# Substitutions in a minibinder against acyl carrier protein

The target is acyl carrier protein from Acidobacteriota.

Target sequence: MASQSDLVGFNSRDQHFESYDECVNMSEQRGPVDLSARVIQVIAHTQRIPAEQVQLDSTFEELKIDSLDGINIIFALENEFGINIPDEGVQNLRSVRQTVEGVKKLVEEKQAVPPGVA

Starting binder sequence: PPYREERTERVDGIDITAVLEDTPDGLHLSVTARRGDKERTPRMVLRDGRPPRYFEPGVPEFNWDEDMPMLLVFRRMIKEWRRRRQ

Computed backbone of the complex, before any changes:
Amino acid sequence: MASQSDLVGFNSRDQHFESYDECVNMSEQRGPVDLSARVIQVIAHTQRIPAEQVQLDSTFEELKIDSLDGINIIFALENEFGINIPDEGVQNLRSVRQTVEGVKKLVEEKQAVPPGVA
Amino acid sequence: PPYREERTERVDGIDITAVLEDTPDGLHLSVTARRGDKERTPRMVLRDGRPPRYFEPGVPEFNWDEDMPMLLVFRRMIKEWRRRRQ
């Protein structure tokens, strides 16, 4: 059991305040049509892995994303898209594709509800 | 005064005690999960706008099937805490 990945990469580095805030601020994904790219960017940023490594067909196991990492990604996605991911969605997320599809559905539901639904 | 909340739940035969504390270093979540004589104590520190720090000494990763009940409890506590502070 390798108790340490030598990717002493950025996930635990704690250049935390300057990089983190700037990355969020530089994320100017404005096309609602391109949700796949935005979800991929959030996953890659949260896990501090190259966005190129995060593909629609990637599984969280392949990316070495454990269940706690998954919780972190979900919090980031909820914040990024202003959505609320239900527990059923959380326990079903095992891949990037599932994540994109779940987020897309929730975003579409949020946008489809007219202001003042009554 | 710093916010502190403790909840005890029984999920799927596992007794879970979760303590959520607002500290200067961030939101600190400590979980004790027990089934019989087996006990796990993962910890998580969340800071606003920053990646969380997870750890449990001797546990290199969290399992999607074994740990999800515990993680769902702490997720609910965090969401409830955020709702109360909004």
């Amino acid at each position: 059991m390798a108790s340490q990945s030598d990717l002493v990469g950025f996930n635990s580095r704690d250049q935390h305040f300057e990089s983190y805030d700037e990355c969020v601020n530089m994320s100017e994904q404005r096309g609602p049509v391109d949700l796949s790219a935005r979800v991929i960017q959030v996953i890659a940023h949260t896990q501090r892995i190259p966005a190129e490594q995060v593909q629609l067909d990637s599984t969280f196991e392949e990316l070495k994303i454990d269940s706690l990492d998954g919780i972190n990604i979900i919090f980031a996605l909820e914040n990024e898209f202003g959505i609320n991911i239900p527990d059923e969605g959380v326990q079903n997320l095992r891949s990037v594709r599932q994540t994109v599809e779940g987020v897309k559905k929730l975003v579409e539901e949020k946008q489809a509800v007219p202001p003042g639904v009554a | 005064p710093p916010y502190r909340e403790e909840r005890t739940e029984r999920v799927d035969g596992i007794d879970i005690t979760a303590v959520l504390e607002d500290t200067p270093d961030g939101l600190h979540l400590s979980v004790t999960a027990r089934r019989g004589d087996k006990e796990r104590t993962p910890r998580m520190v969340l800071r606003d706008g920053r990646p969380p720090r997870y750890f449990e000494p001797g546990v290199p990763e969290f399992n999607w099937d074994e740990d999800m009940p515990m993680l769902l409890v702490f997720r609910r506590m965090i969401k409830e805490w955020r709702r109360r502070r909004q």

All structures and binding outcomes here are computed predictions, and none is measured in an assay.

## Mutant 1: K79E

In the presence of K79E, predicted binding to the target appears diminished. In the parent, the best design so far, K79 sits on the binder's helix, forming a salt bridge with target E78 and a hydrogen bond to target N84. The mutant cannot be placed reliably on the target, so its contacts are unknown. A likely cause is repulsion between the new glutamate and target E78. The starting design remains the parent.

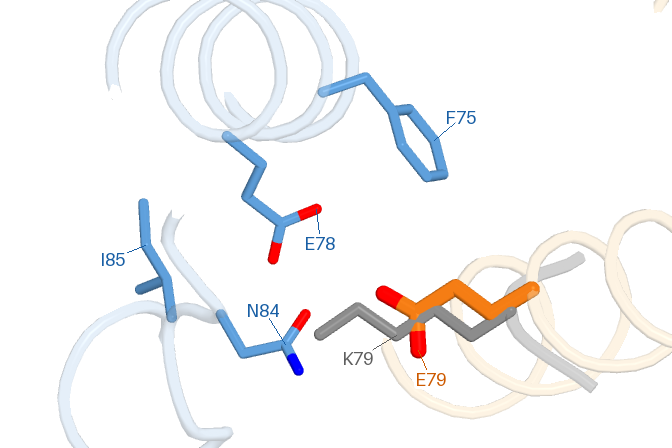
K79E beside target F75, E78, N84 and I85, with the old side chain in gray, the new one in orange and target residues in blue. These views use one predicted model apiece and draw its polar contacts as dashes; the text goes by what most predictions agree on, which may be fewer bonds.

## Mutant 2: K79L

The K79L variant is predicted to keep roughly the affinity of the parent. Leucine gives up the polar links to target E78 and N84 and rests against target F75. Elsewhere, binder F62 gains contact with target D66, and binder P52 leaves target N72. The salt bridge thus seems replaceable by nonpolar contact, suggesting that K79E suffers from more than the loss of lysine. The parent keeps K79.

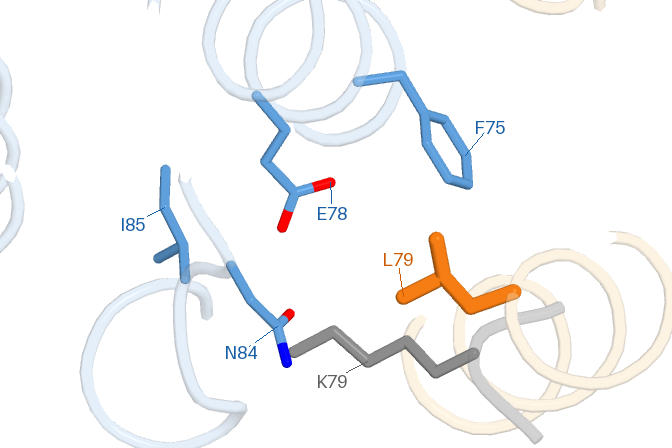
K79L with target F75, E78, N84 and I85.

## Mutant 3: L71N

For the L71N variant, we'd expect binding to be far weaker than the parent's. L71, on the binder's helix, lies against target S67, L68 and I71. With asparagine, no dependable bound arrangement emerges. An amide needs hydrogen-bond partners when it is shielded from water, and this largely hydrophobic patch probably offers too few. The substitution is dropped.

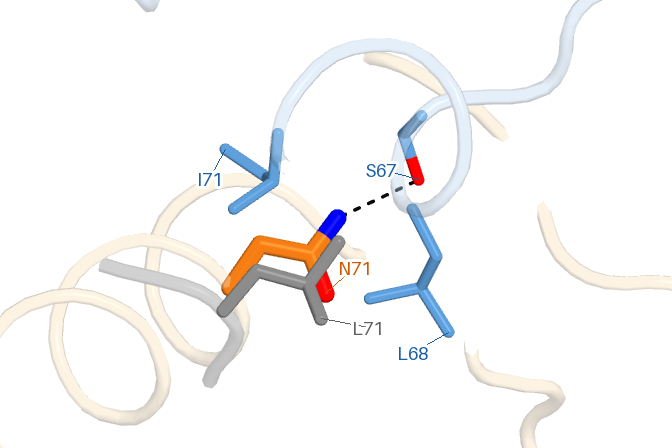
L71N with target S67, L68 and I71.

## Mutant 4: R53W

With R53W, the computed affinity for the target stays about where it was. R53, in a binder loop, has no consistent target contact, whereas tryptophan reaches target F75. Binder F55 also meets target L68, while binder P52 loses target N72. The added hydrophobic contacts bring no clear net benefit, and R53 stays.

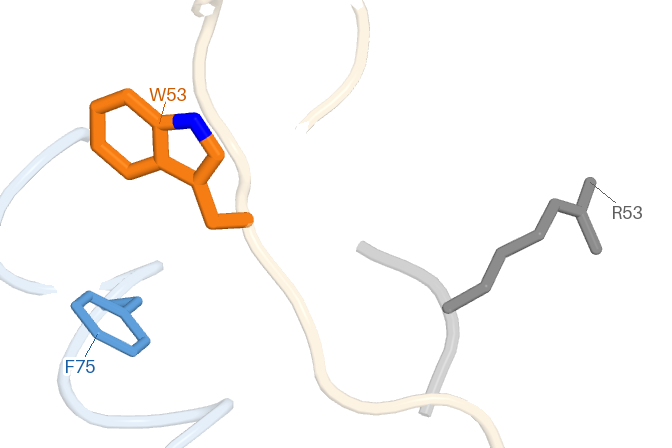
R53W near target F75, with the old binder superimposed on the new pose.

## Mutant 5: W64I

In the presence of W64I, modelled binding appears greatly diminished. Binder loop residue W64 touches target F60, D66, S67, G70 and R94 and hydrogen-bonds to the backbone of target I65. The isoleucine mutant has no trustworthy placement on the target. Its smaller, branched side chain presumably cannot cover the same surface as the broad indole ring, and it has no hydrogen-bond donor. W64 is retained.

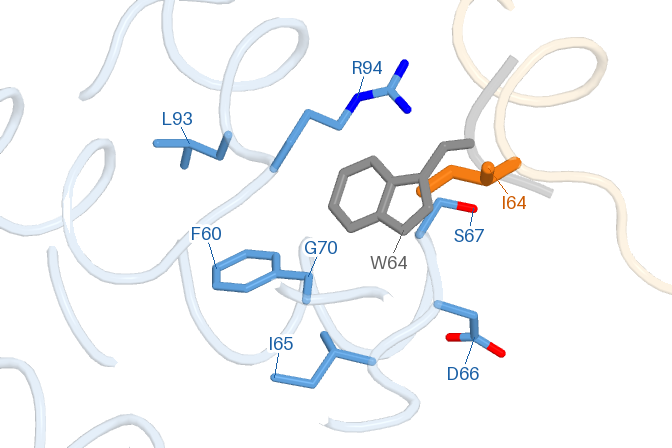
W64I among target F60, I65, D66, S67, G70, L93 and R94.

## Mutant 6: E61P

The E61P variant is predicted to gain affinity for the target. Binder loop residue E61 lies against target D66, which proline only grazes. Meanwhile, binder F62 picks up contact with target D66, and binder P52 with target F75.

Two explanations are plausible. The substitution removes a negative charge beside an aspartate, and the proline ring restricts the backbone just before binder residues 62 to 64, which hydrogen-bond to the target. E61P is carried forward in the new parent.

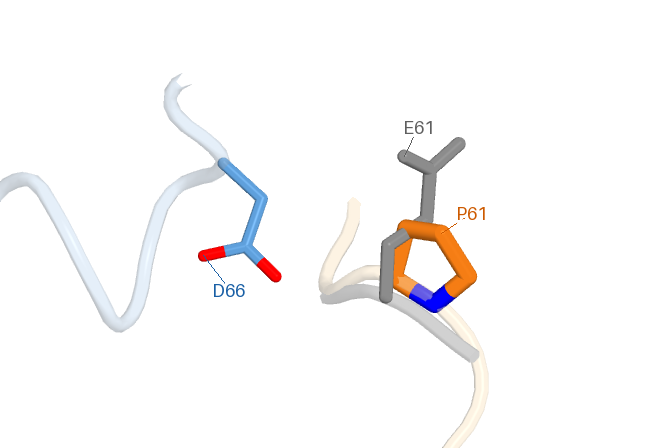
E61P beside target D66.

## Mutant 7: P42L

For the P42L variant, we'd expect binding to be stronger than the parent's. Position 42 is on the binder's fourth strand, and both proline and leucine contact target L68. Binder R76 gains a salt bridge with target D87, and binder R53 no longer sits close to the similarly charged target R48. The contacts that binder P52 and F62 gained with E61P disappear.

Leucine may suit both the strand and its hydrophobic neighbour better than proline does, though the more favorable charge pairing elsewhere could also contribute. The parent is now E61P/P42L.

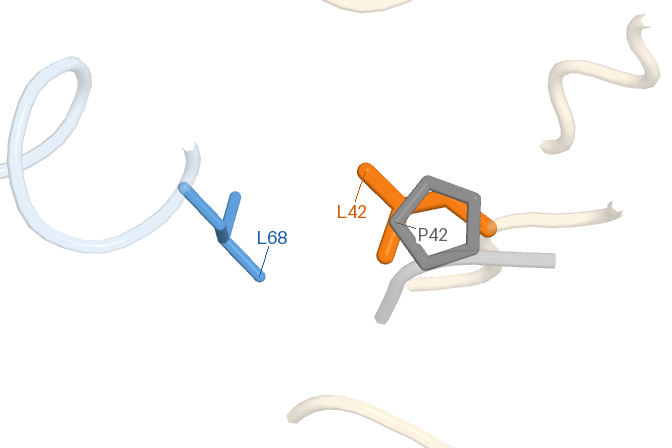
P42L beside target L68.

## Mutant 8: L71F

With L71F, the predicted affinity falls sharply. Phenylalanine touches the same target residues as leucine: S67, L68 and I71. However, the binder loop loses two backbone hydrogen bonds, from F62 to target S67 and from W64 to target R94. The larger ring may wedge the surfaces apart enough to disturb that loop. Taken with L71N, this suggests that the site selects for size and shape as well as hydrophobicity. L71 stays.

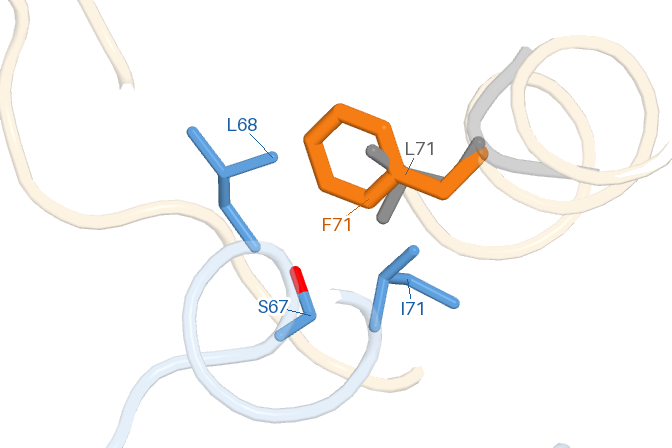
L71F with target S67, L68 and I71, with the old binder overlaid on the new pose.

## Mutant 9: R75D

In the presence of R75D, computed binding appears weakened. From the binder's helix, R75 lies along target I71, F75 and V90, forms salt bridges with target E78 and D87, and hydrogen-bonds to the backbone of target I85. Aspartate makes none of these contacts and puts a negative charge near target D87, so lost reach and repulsion probably both matter.

Binder K79 trades its hydrogen bond to target N84 for one to the target I85 backbone, and binder Y54 and P61 gain contact with target N72 and D66, respectively. These adjustments do not make up the loss, and the parent is unchanged.

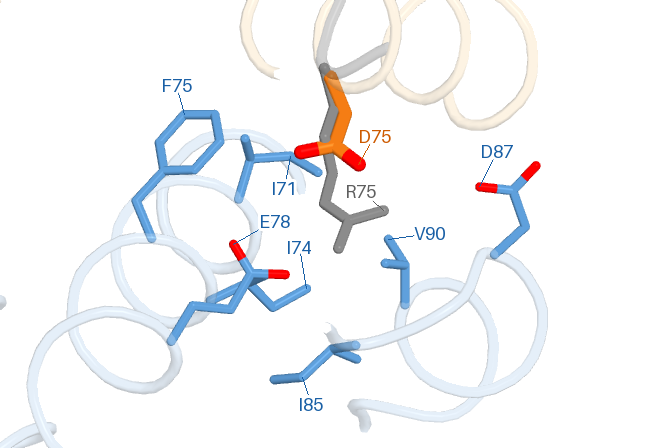
R75D among target I71, I74, F75, E78, I85, D87 and V90.

## Mutant 10: P61N

The P61N variant is predicted to lose affinity for the target. Both residues only brush target D66, and the one contact lost is between binder K79 and target F75, so local contacts explain little. Because asparagine is also uncharged, proline's advantage probably goes beyond removing the original glutamate's charge and includes stiffening the loop. P61 is kept.

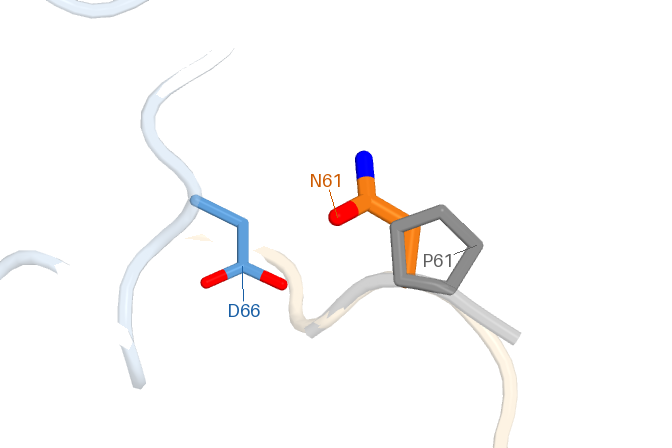
P61N beside target D66.

## Mutant 11: F62I

For the F62I variant, we'd expect binding to be much weaker than the parent's. Binder loop residue F62 rests on target L68, while its backbone hydrogen-bonds to target D66 and S67. Isoleucine keeps the hydrophobic contact but loses these bonds. The backbone bonds from binder N63 to target S67 and from binder W64 to target R94 also go, and binder M44 and F74 replace L42 against target L68.

The phenyl ring may hold the loop where its backbone can pair with the target, which would explain how a side-chain change breaks main-chain bonds. The mutant is set aside.

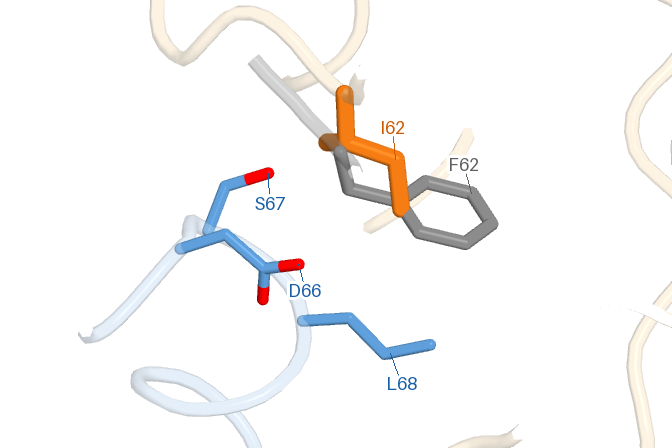
F62I with target D66, S67 and L68.

## Mutant 12: F62Q

With F62Q, the modelled affinity drops steeply. Glutamine keeps none of phenylalanine's contacts with target D66, S67 and L68, and the binder shifts on the target. Binder N63 loses its hydrogen bond to target S67, and binder W64 loses those to target I65 and R94, while binder M68 comes to touch target V90. A flexible polar side chain seems no more able to seat the loop than isoleucine. F62 remains.

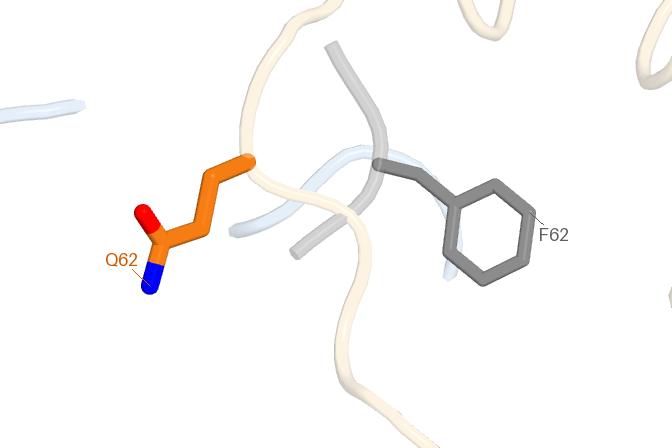
F62Q with the old binder superimposed on the new pose and no target residue near enough to draw.

## Mutant 13: F74M

In the presence of F74M, predicted binding appears enhanced. F74, on the binder's helix, touches target L68 and I71 in the starting design but has no lasting contact in the current parent. Methionine reaches both again. Binder Y54 also settles against target N72, and binder P61 against target D66. A flexible, unbranched hydrophobic chain may adapt to this patch more easily than a rigid ring. The parent becomes E61P/P42L/F74M.

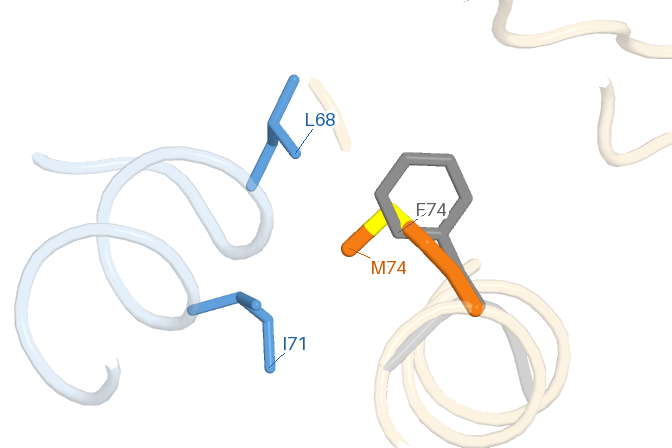
F74M with target L68 and I71.

## Mutant 14: F62S

The F62S variant is predicted to lose a great deal of affinity. Serine touches and hydrogen-bonds to target S67, but lacks phenylalanine's backbone bonds and its contact with target L68. Binder Y54 and N63 lose their hydrogen bonds to target N72 and S67, respectively, and binder L71 leaves target L68.

A new hydrogen bond from binder D67 to target S67 and a contact between binder R82 and target F75 do not compensate. As with isoleucine and glutamine, removing the ring appears to unseat the loop. The substitution is not kept.

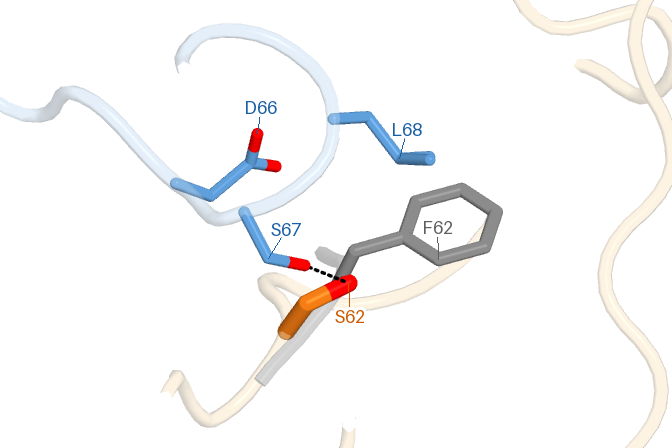
F62S with target D66, S67 and L68.

## Mutant 15: R75Y

For the R75Y variant, we'd expect binding to be on par with the parent's. Tyrosine preserves arginine's contacts with target I71, F75 and V90 and its hydrogen bond to the target I85 backbone. It loses the salt bridges, but hydrogen-bonds to target E78 and touches target I74. Binder K79 adds contact with target E78 and a bond to the target I85 backbone, while binder L71 loses target I71.

Set beside R75D, this suggests that a long side chain able to pack and donate a hydrogen bond can serve here without a positive charge. With no clear gain, R75 stays.

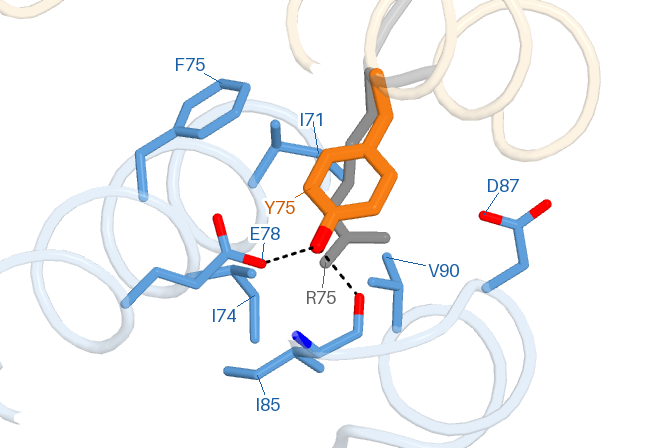
R75Y among target I71, I74, F75, E78, I85, D87 and V90, with the old binder overlaid on the new pose.

## Mutant 16: N63P

With N63P, the computed affinity for the target falls. Proline retains the backbone hydrogen bond that this binder loop position makes to target S67. Further away, binder R76 loses its salt bridge with target D87, and binder P52 gains contact with target F75. The lost bridge or strain in the loop could be responsible, but the contacts at position 63 do not explain the result. The parent keeps N63.

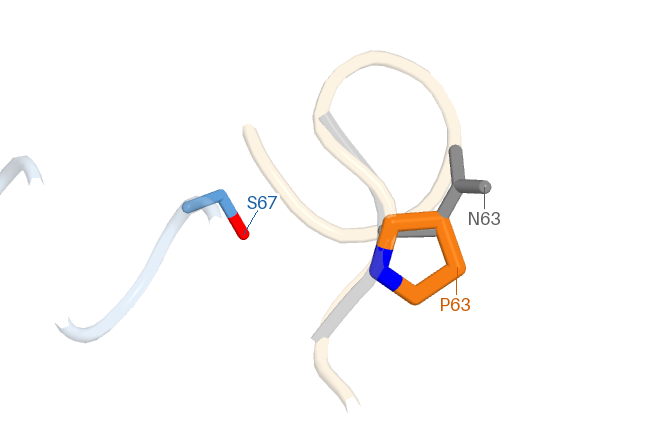
N63P beside target S67.

## The final design

The best design is E61P/P42L/F74M. It is predicted to bind far better than the starting design, and its interface is modelled with confidence.

Final binder sequence: PPYREERTERVDGIDITAVLEDTPDGLHLSVTARRGDKERTLRMVLRDGRPPRYFEPGVPPFNWDEDMPMLLVMRRMIKEWRRRRQ

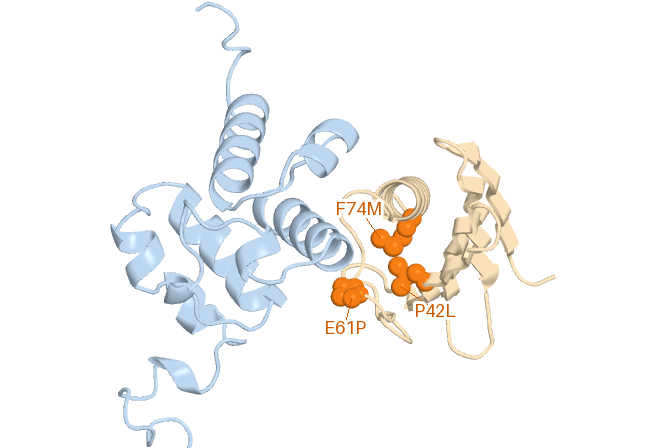
The whole final complex, with the target in pale blue, the binder in pale orange and the side chains that differ from the start as orange spheres.

## What this target wants from a binder

The predictions favor a binder loop whose backbone hydrogen-bonds to target D66 and S67, supported by aromatic side chains at binder F62 and W64. Every replacement tried at these two positions carries a large predicted cost. Proline is favored at binder position 61 over glutamate or asparagine, but disfavored at 63.

Against target L68 and I71, the predictions favor medium-sized hydrophobic side chains: leucine at binder positions 42 and 71, and methionine at 74. Phenylalanine does less well at both 71 and 74, and polar asparagine is strongly disfavored at 71.

Near target F75, E78 and D87, binder position 75 does best with a long side chain that both packs and hydrogen-bonds, either arginine or tyrosine, while position 79 accepts lysine or leucine. Either positive charge can be given up individually with little predicted change, but the predictions favor keeping acidic residues out of both positions.